Student: The target is a DUF7792 domain-containing protein from commelinids.

Target sequence: MDDLKASLARPIQLAEQVIKWADEAQTCRQECQDLKAKLERLSTLLRQAARADLYERPARRILEDTDKALDKAAALLERCCGHGFVRRVFTIIPAGSFKKASYLLDNSLRDLTWILRVSNYAASDEDEEDDHIGLPPIAQNEPILFLIWEQIAVLQYGGLEARADAAASVVSLARDNDRYGRLIIEEDGVPPLLRLIKEDAPTRRRAPRSPSGSSAATPSASTS

Starting minibinder: SRIEEIIEDLTEEAREVIEALSKLSEDDDDDDDELSEVKKAILILVIKHVLSKYGLDSSDFIRIYREELKDIDDEEDLRKFFARLVPEIL

Structure prediction before any mutation:
């Protein structure tokens, strides 16, 4: 649990620093302001993630990619802030550098929006943009992994009936294919399955989509 | 030792599953075969989960002993089963 929250400290701090560099830019000022807008949205999502109980496995991959995106944006914007001789060096920025940085930041924004949504947190108004694409960038080219992540997320964060349906799906997937069973284990699907089994048995009341029931999950996803 | 640690971990997790699933079947006997298959599938997932934490692959071994799992109902039988299983995987 604490490892994931600790992993958020660096990208939050780095996003703030890069936003400051965007304001101090001496060259490529319009492109820096365009990146700043994305960095501000990213900072907002990262702070929401710091308060959320996220599905840890895909969240770690998203944060690794987000760190890389921020590192590239930071290197680019730092070059735009130079003075005198250093400024002359920074005017030699490869073609497409801002487009590449912008693309990586867009991927991070879509991934963070997705992980916050499936971890039972509402995304901002930009949800409509991300919804039309379907798969988040972190799951691009991995449709089976995405299917498994969605079931485990429902199992972890859903209401009781949705969790029961996801549990049946997870068990069925594991029975039908050893590769899917292995993915379910690797992606931490077993602990939330066990929590449901242990808490569901005797008190299967009609809990009607009750918001207060959504906090039943514990954050000890990978322990023995 | 390490073997005993793995056996104890497996035994405790499997016992917890059996106890939880026994509560679900207390008052309904007409679904015994389906519940046994679900219990077996969940136990297999749990066994693989615990063994994966030690870097162990149990797929071949569980395939051989799959039917035995559904008949195991107490801690002593679980411990005996895992005492056989773990050395064969190592």

Tutor: Every structure and binding outcome here is computed, not measured.

Student: What does the binder swap K39R do?

Tutor: Predicted affinity rises, and this variant becomes the baseline. Neither lysine nor arginine at this helix 2 position keeps a contact with the target. The binder shifts its pose, but the contacts don't explain the gain.

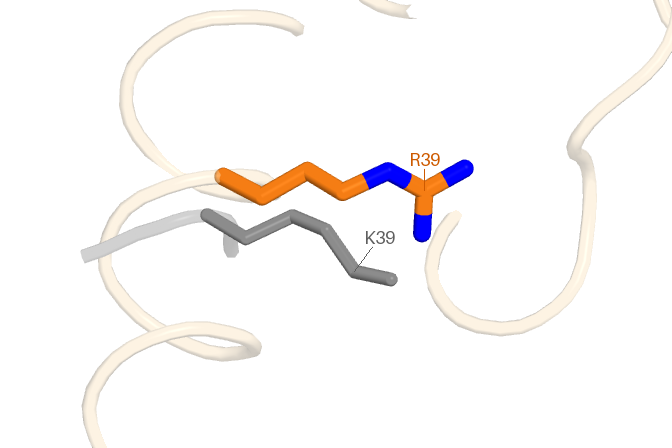
K39R, with the old side chain gray and the new one orange; target residues, blue in close-ups, are too distant to appear here. Throughout, dashed lines are the polar contacts of just the one model drawn; the text counts only contacts that most of the models share.

Student: And A41N, on the same helix?

Tutor: It is predicted to be tolerated, leaving the baseline unchanged. Asparagine rests against the target's R175 as alanine does. The salt bridge from binder E34 to R175 disappears, at no evident net cost.

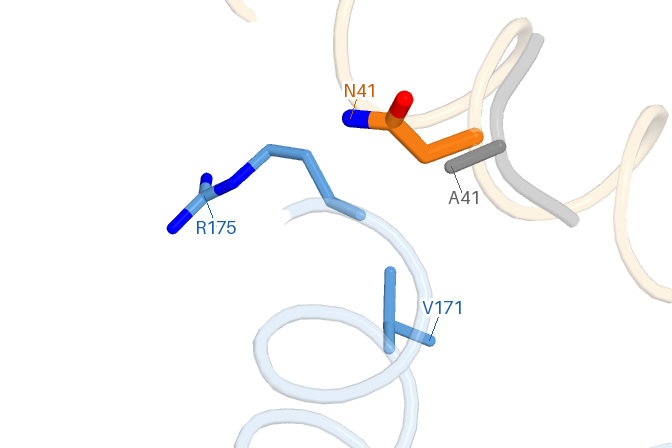
A41N beside target V171 and R175.

Student: What about A20E, in helix 1?

Tutor: Computed binding goes down sharply. Glutamate still meets target I197, but binder E13 loses its salt bridge to target K198, and binder V46 leaves target L194. A charge probably sits poorly against the hydrophobic I197.

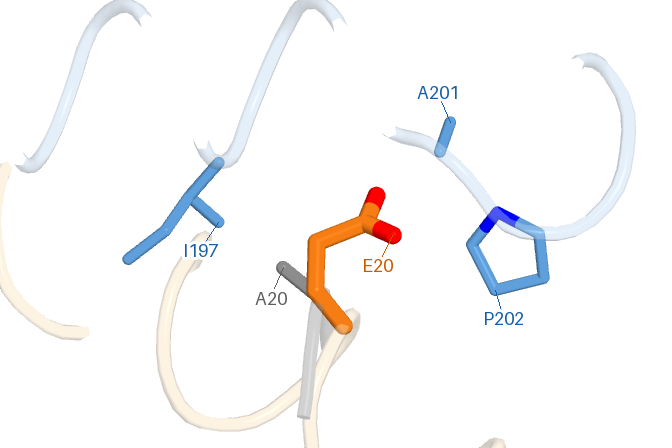
A20E with target I197, A201 and P202.

Student: How does V17W+K48I fare?

Tutor: Predicted binding is far weaker. In the baseline, V17 on helix 1 grazes target L194, and K48 on helix 2 lies against target I185. The variant cannot be placed reliably on the target. Tryptophan may be too bulky, though either swap could be responsible.

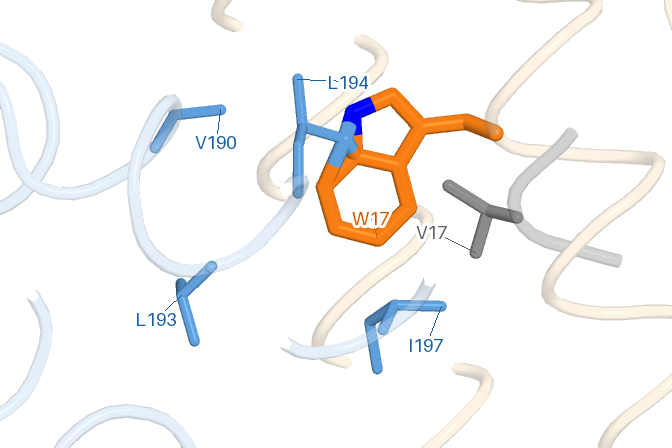
V17W near target V190, L193, L194 and I197.

Student: And L24W+L45F?

Tutor: The pair is predicted to be very damaging, with no trustworthy binding arrangement. The original leucines touch the target at separate spots: L24, in helix 1, at A201, and L45, in helix 2, at A174, G181 and I185. Larger aromatic rings may not fit one or both.

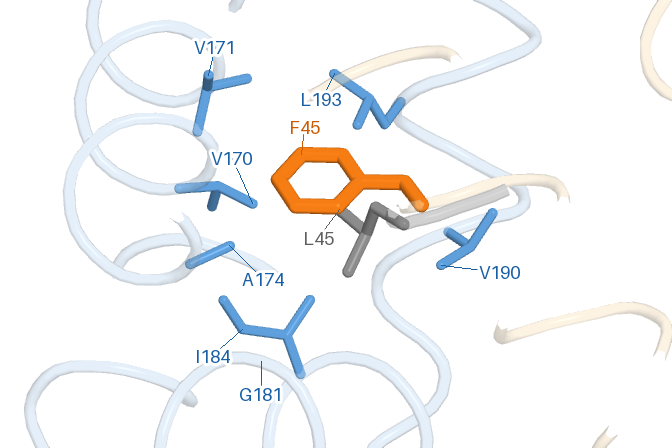
L45F among target residues including A174, G181 and I184.

Student: What happens with E5K+S59T+R63N?

Tutor: Computed binding stays about level, so none is kept. Position 5, in helix 1, stays clear of the target. In helix 3, T59 brushes target D178 as well as the R182 that serine reaches, and N63 newly grazes D178. Such glancing contacts seem to matter little.

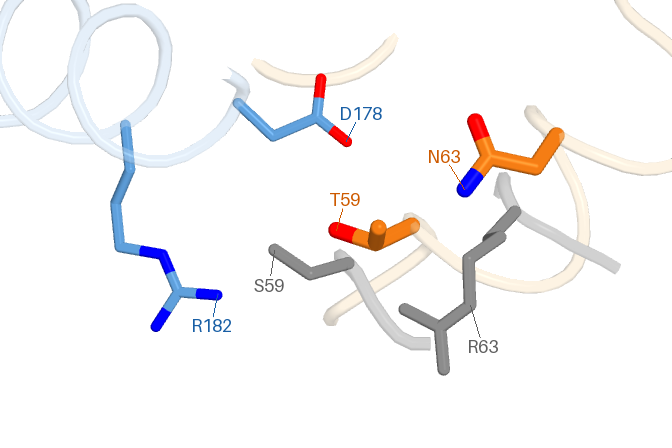
S59T+R63N with target D178 and R182.

Student: And A20W+S59Q?

Tutor: Predicted affinity falls. W20 keeps the contact with target I197, and Q59 only skims target D178 and R182. However, the binder moves, breaking its E16 salt bridge to target K198 and its I42 contact with I197. Tryptophan's bulk is a plausible cause, but is not isolated.

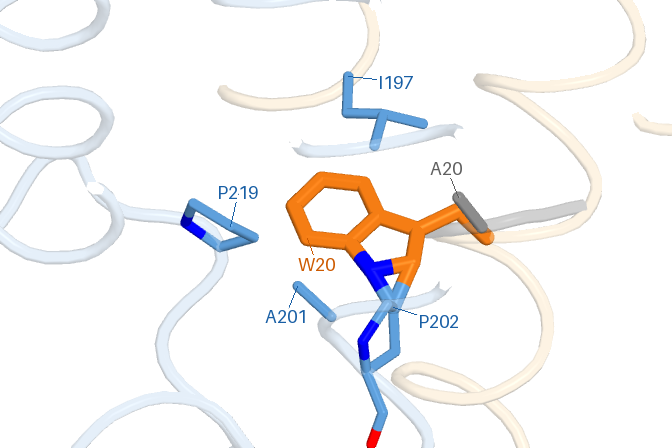
A20W near target I197, A201 and P202.

Student: What does A41L do?

Tutor: The modelled interaction gets much weaker. Leucine keeps alanine's contact with target R175 and adds target V171, which binder V38 now reaches too. The pose also shifts, so perhaps fitting leucine in disturbs how helix 2 sits. More contacts need not mean a better design.

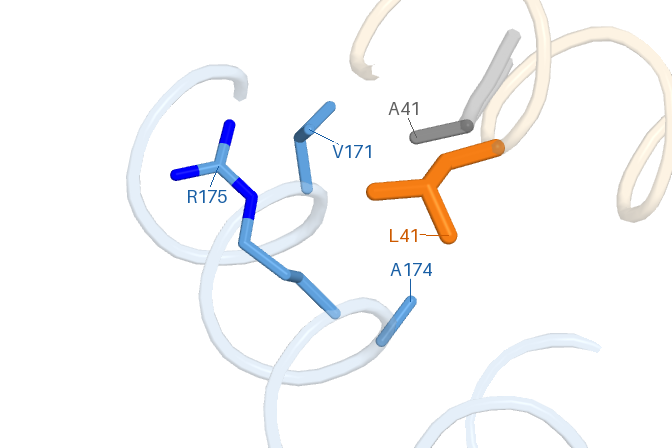
A41L with target V171, A174 and R175.

Student: And in combination, as D28V+A41L?

Tutor: Predicted binding is again far weaker than the baseline's, and the binder's placement becomes uncertain. D28 is a loop residue with no lasting target contact. A41L is the likelier cause given its result alone, and D28V does not rescue it.

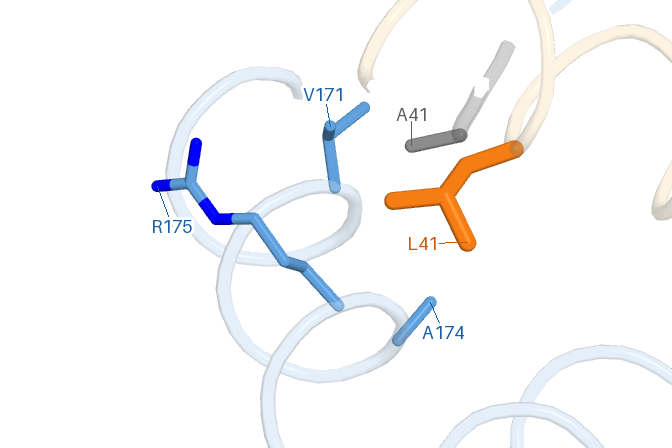
A41L, from D28V+A41L, beside target V171, A174 and R175.

Student: How about L24R+D28A+H49Y?

Tutor: Computed binding goes up, and all three join K39R in the baseline. R24 trades leucine's contact with target A201 for a salt bridge to target D200. On helix 2, Y49 keeps histidine's contacts with target V190 and P191 and adds I185, so its larger ring may cover that hydrophobic patch better. A28 stays off the target, while binder R63 gains a salt bridge to target D178. No single swap can take the credit.

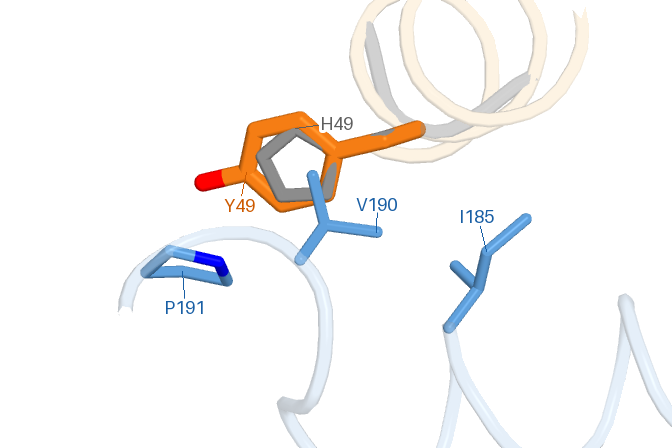
H49Y with target I185, V190 and P191.

Student: What does K23E do in helix 1?

Tutor: Predicted affinity hardly moves, and the baseline stands. Lysine grazes target A201, and glutamate grazes both A201 and P202, suggesting a peripheral position. Binder K48 loses a salt bridge to target D178 without apparent penalty.

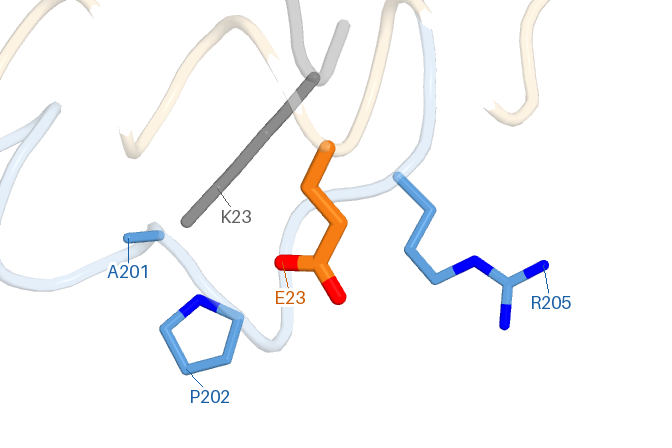
K23E near target A201, P202 and R205.

Student: And A41T?

Tutor: It is predicted to be tolerated, but is not carried forward. Threonine touches target V171 and A174 as well as R175, binder V38 gains V171, and binder K48 loses its bridge to target D178. Threonine and asparagine are both smaller than leucine, which may be why they fit here.

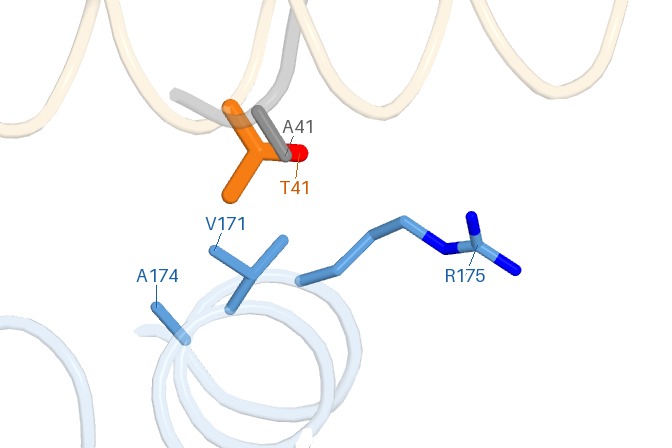
A41T beside target V171, A174 and R175.

Student: What about R63N alone?

Tutor: The modelled interaction is essentially unchanged, so R63 stays. Its salt bridge to target D178 becomes a hydrogen bond from asparagine, suggesting that a positive charge is dispensable here.

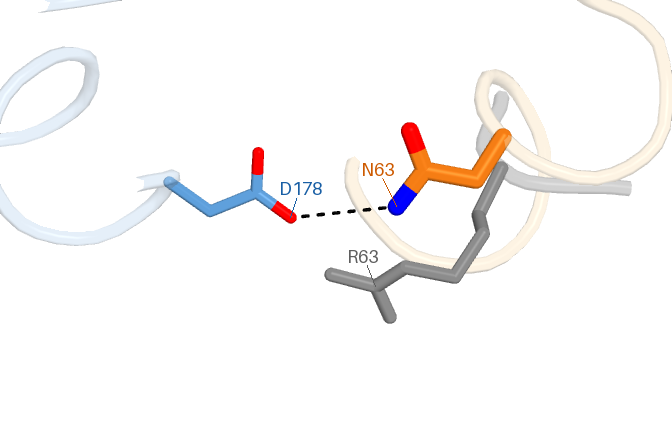
R63N with target D178.

Student: How does A20I+K23E+R63K compare?

Tutor: Predicted binding is weaker. I20 adds target A201 to the I197 contact, E23 skims target P202 and T203 instead of A201, and K63 preserves the bridge to target D178. The binder shifts, though, and its E13 loses the bridge to target K198. The contacts don't single out a cause.

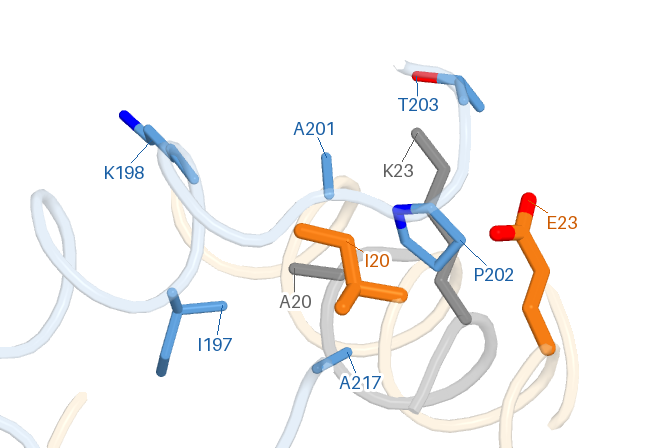
A20I+K23E near target I197, K198, A201, P202 and T203.

Student: And E34D+L45K, both in helix 2?

Tutor: Predicted affinity falls steeply, and no dependable pose emerges. Lysine would bring a charge to the nonpolar spot that L45 occupies, at target A174, G181 and I185. Aspartate also shortens the side chain that bridges to target R175. Either could contribute.

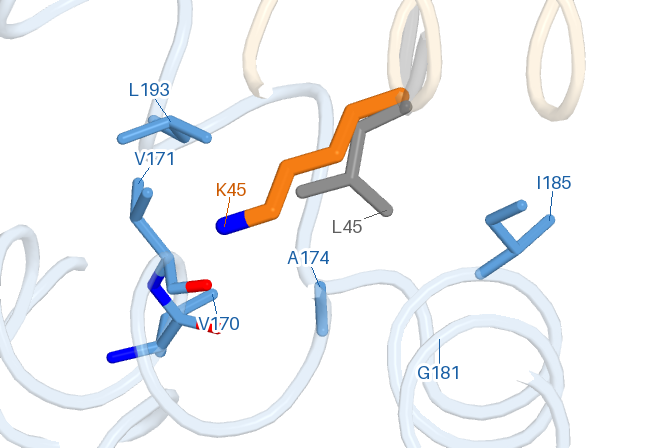
L45K among target residues including A174, G181 and I185.

Student: What about E16Q+V17Y+L45Q?

Tutor: Computed binding drops a long way, with the binder's position unresolved. E16Q removes the helix 1 charge paired with target K198, V17Y adds bulk near target L194, and L45Q puts a polar amide in leucine's nonpolar site. Their effects cannot be separated.

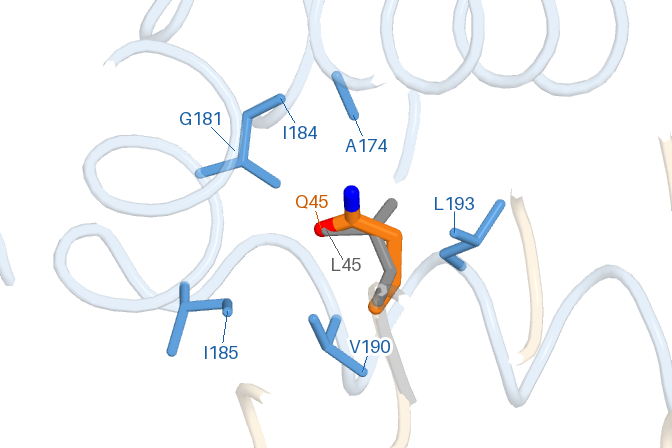
L45Q with target A174, G181, I184 and I185.

Student: And A20I+S52R?

Tutor: The modelled interaction gets stronger, and both swaps are kept. I20 reaches beyond target I197 to K198 and A201, and binder V17 now settles against L194, I197 and K198. On helix 2, R52 lies against target E186, whereas serine only brushes I185. Binder E13 and E16 lose their bridges to K198, and binder K48 its bridge to D178, so better packing may outweigh those charge pairs. Since A20I also appears in a variant with weaker predicted binding, it cannot be credited alone.

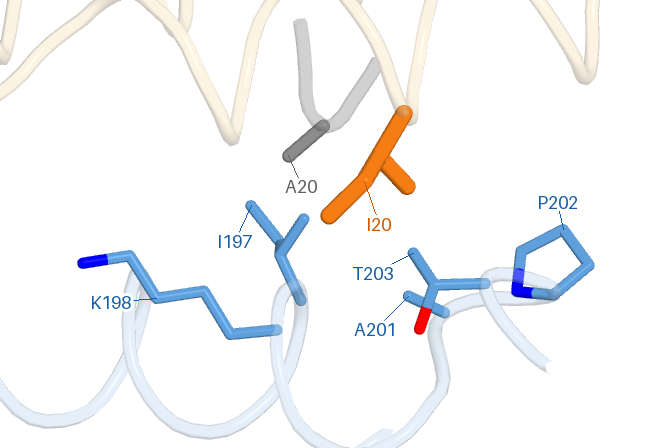
A20I near target I197, K198 and A201.

Student: Which design is best overall?

Tutor: That one, carrying A20I+L24R+D28A+K39R+H49Y+S52R. Its predicted binding is far stronger than the starting design's, and its interface is modelled with confidence.

Final sequence: SRIEEIIEDLTEEAREVIEILSKRSEDADDDDDELSEVRKAILILVIKYVLRKYGLDSSDFIRIYREELKDIDDEEDLRKFFARLVPEIL

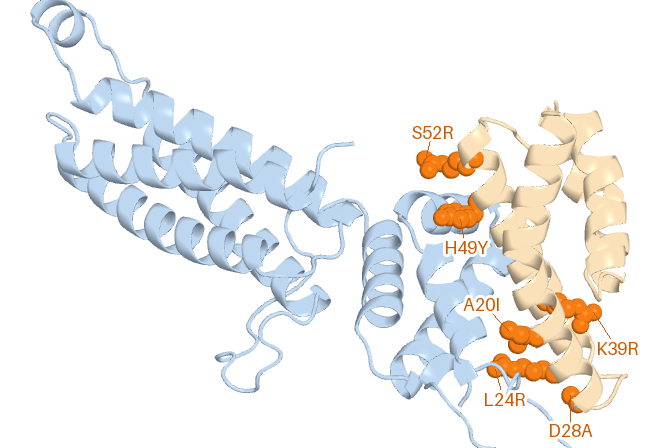
The final complex, with the target pale blue, the binder pale orange and side chains that differ from the start as orange spheres.

Student: So what does this target want from a binder?

Tutor: The predictions favor a closely fitted hydrophobic face on two helices. On binder helix 1, the aliphatic V17, I20 and L21 gather around target I197. On helix 2, V38 and I42 meet target V171, V46 meets L194, L45 sits on A174, G181 and I185, and the aromatic Y49 covers I185, V190 and P191.

Around that face, the favored design uses charged side chains: binder R24 pairs with target D200, binder E34 with target R175, and binder R52 rests on target E186. Several salt bridges appear expendable, while arginine at binder position 39 helps for reasons the contacts don't reveal.

The predictions also favor a small residue at binder position 41, such as alanine, threonine or asparagine. The clearest things to avoid are leucine there and glutamate at 20. Large aromatics at 17 or 20, and phenylalanine, lysine or glutamine at 45, look risky too, although that evidence comes only from combined swaps.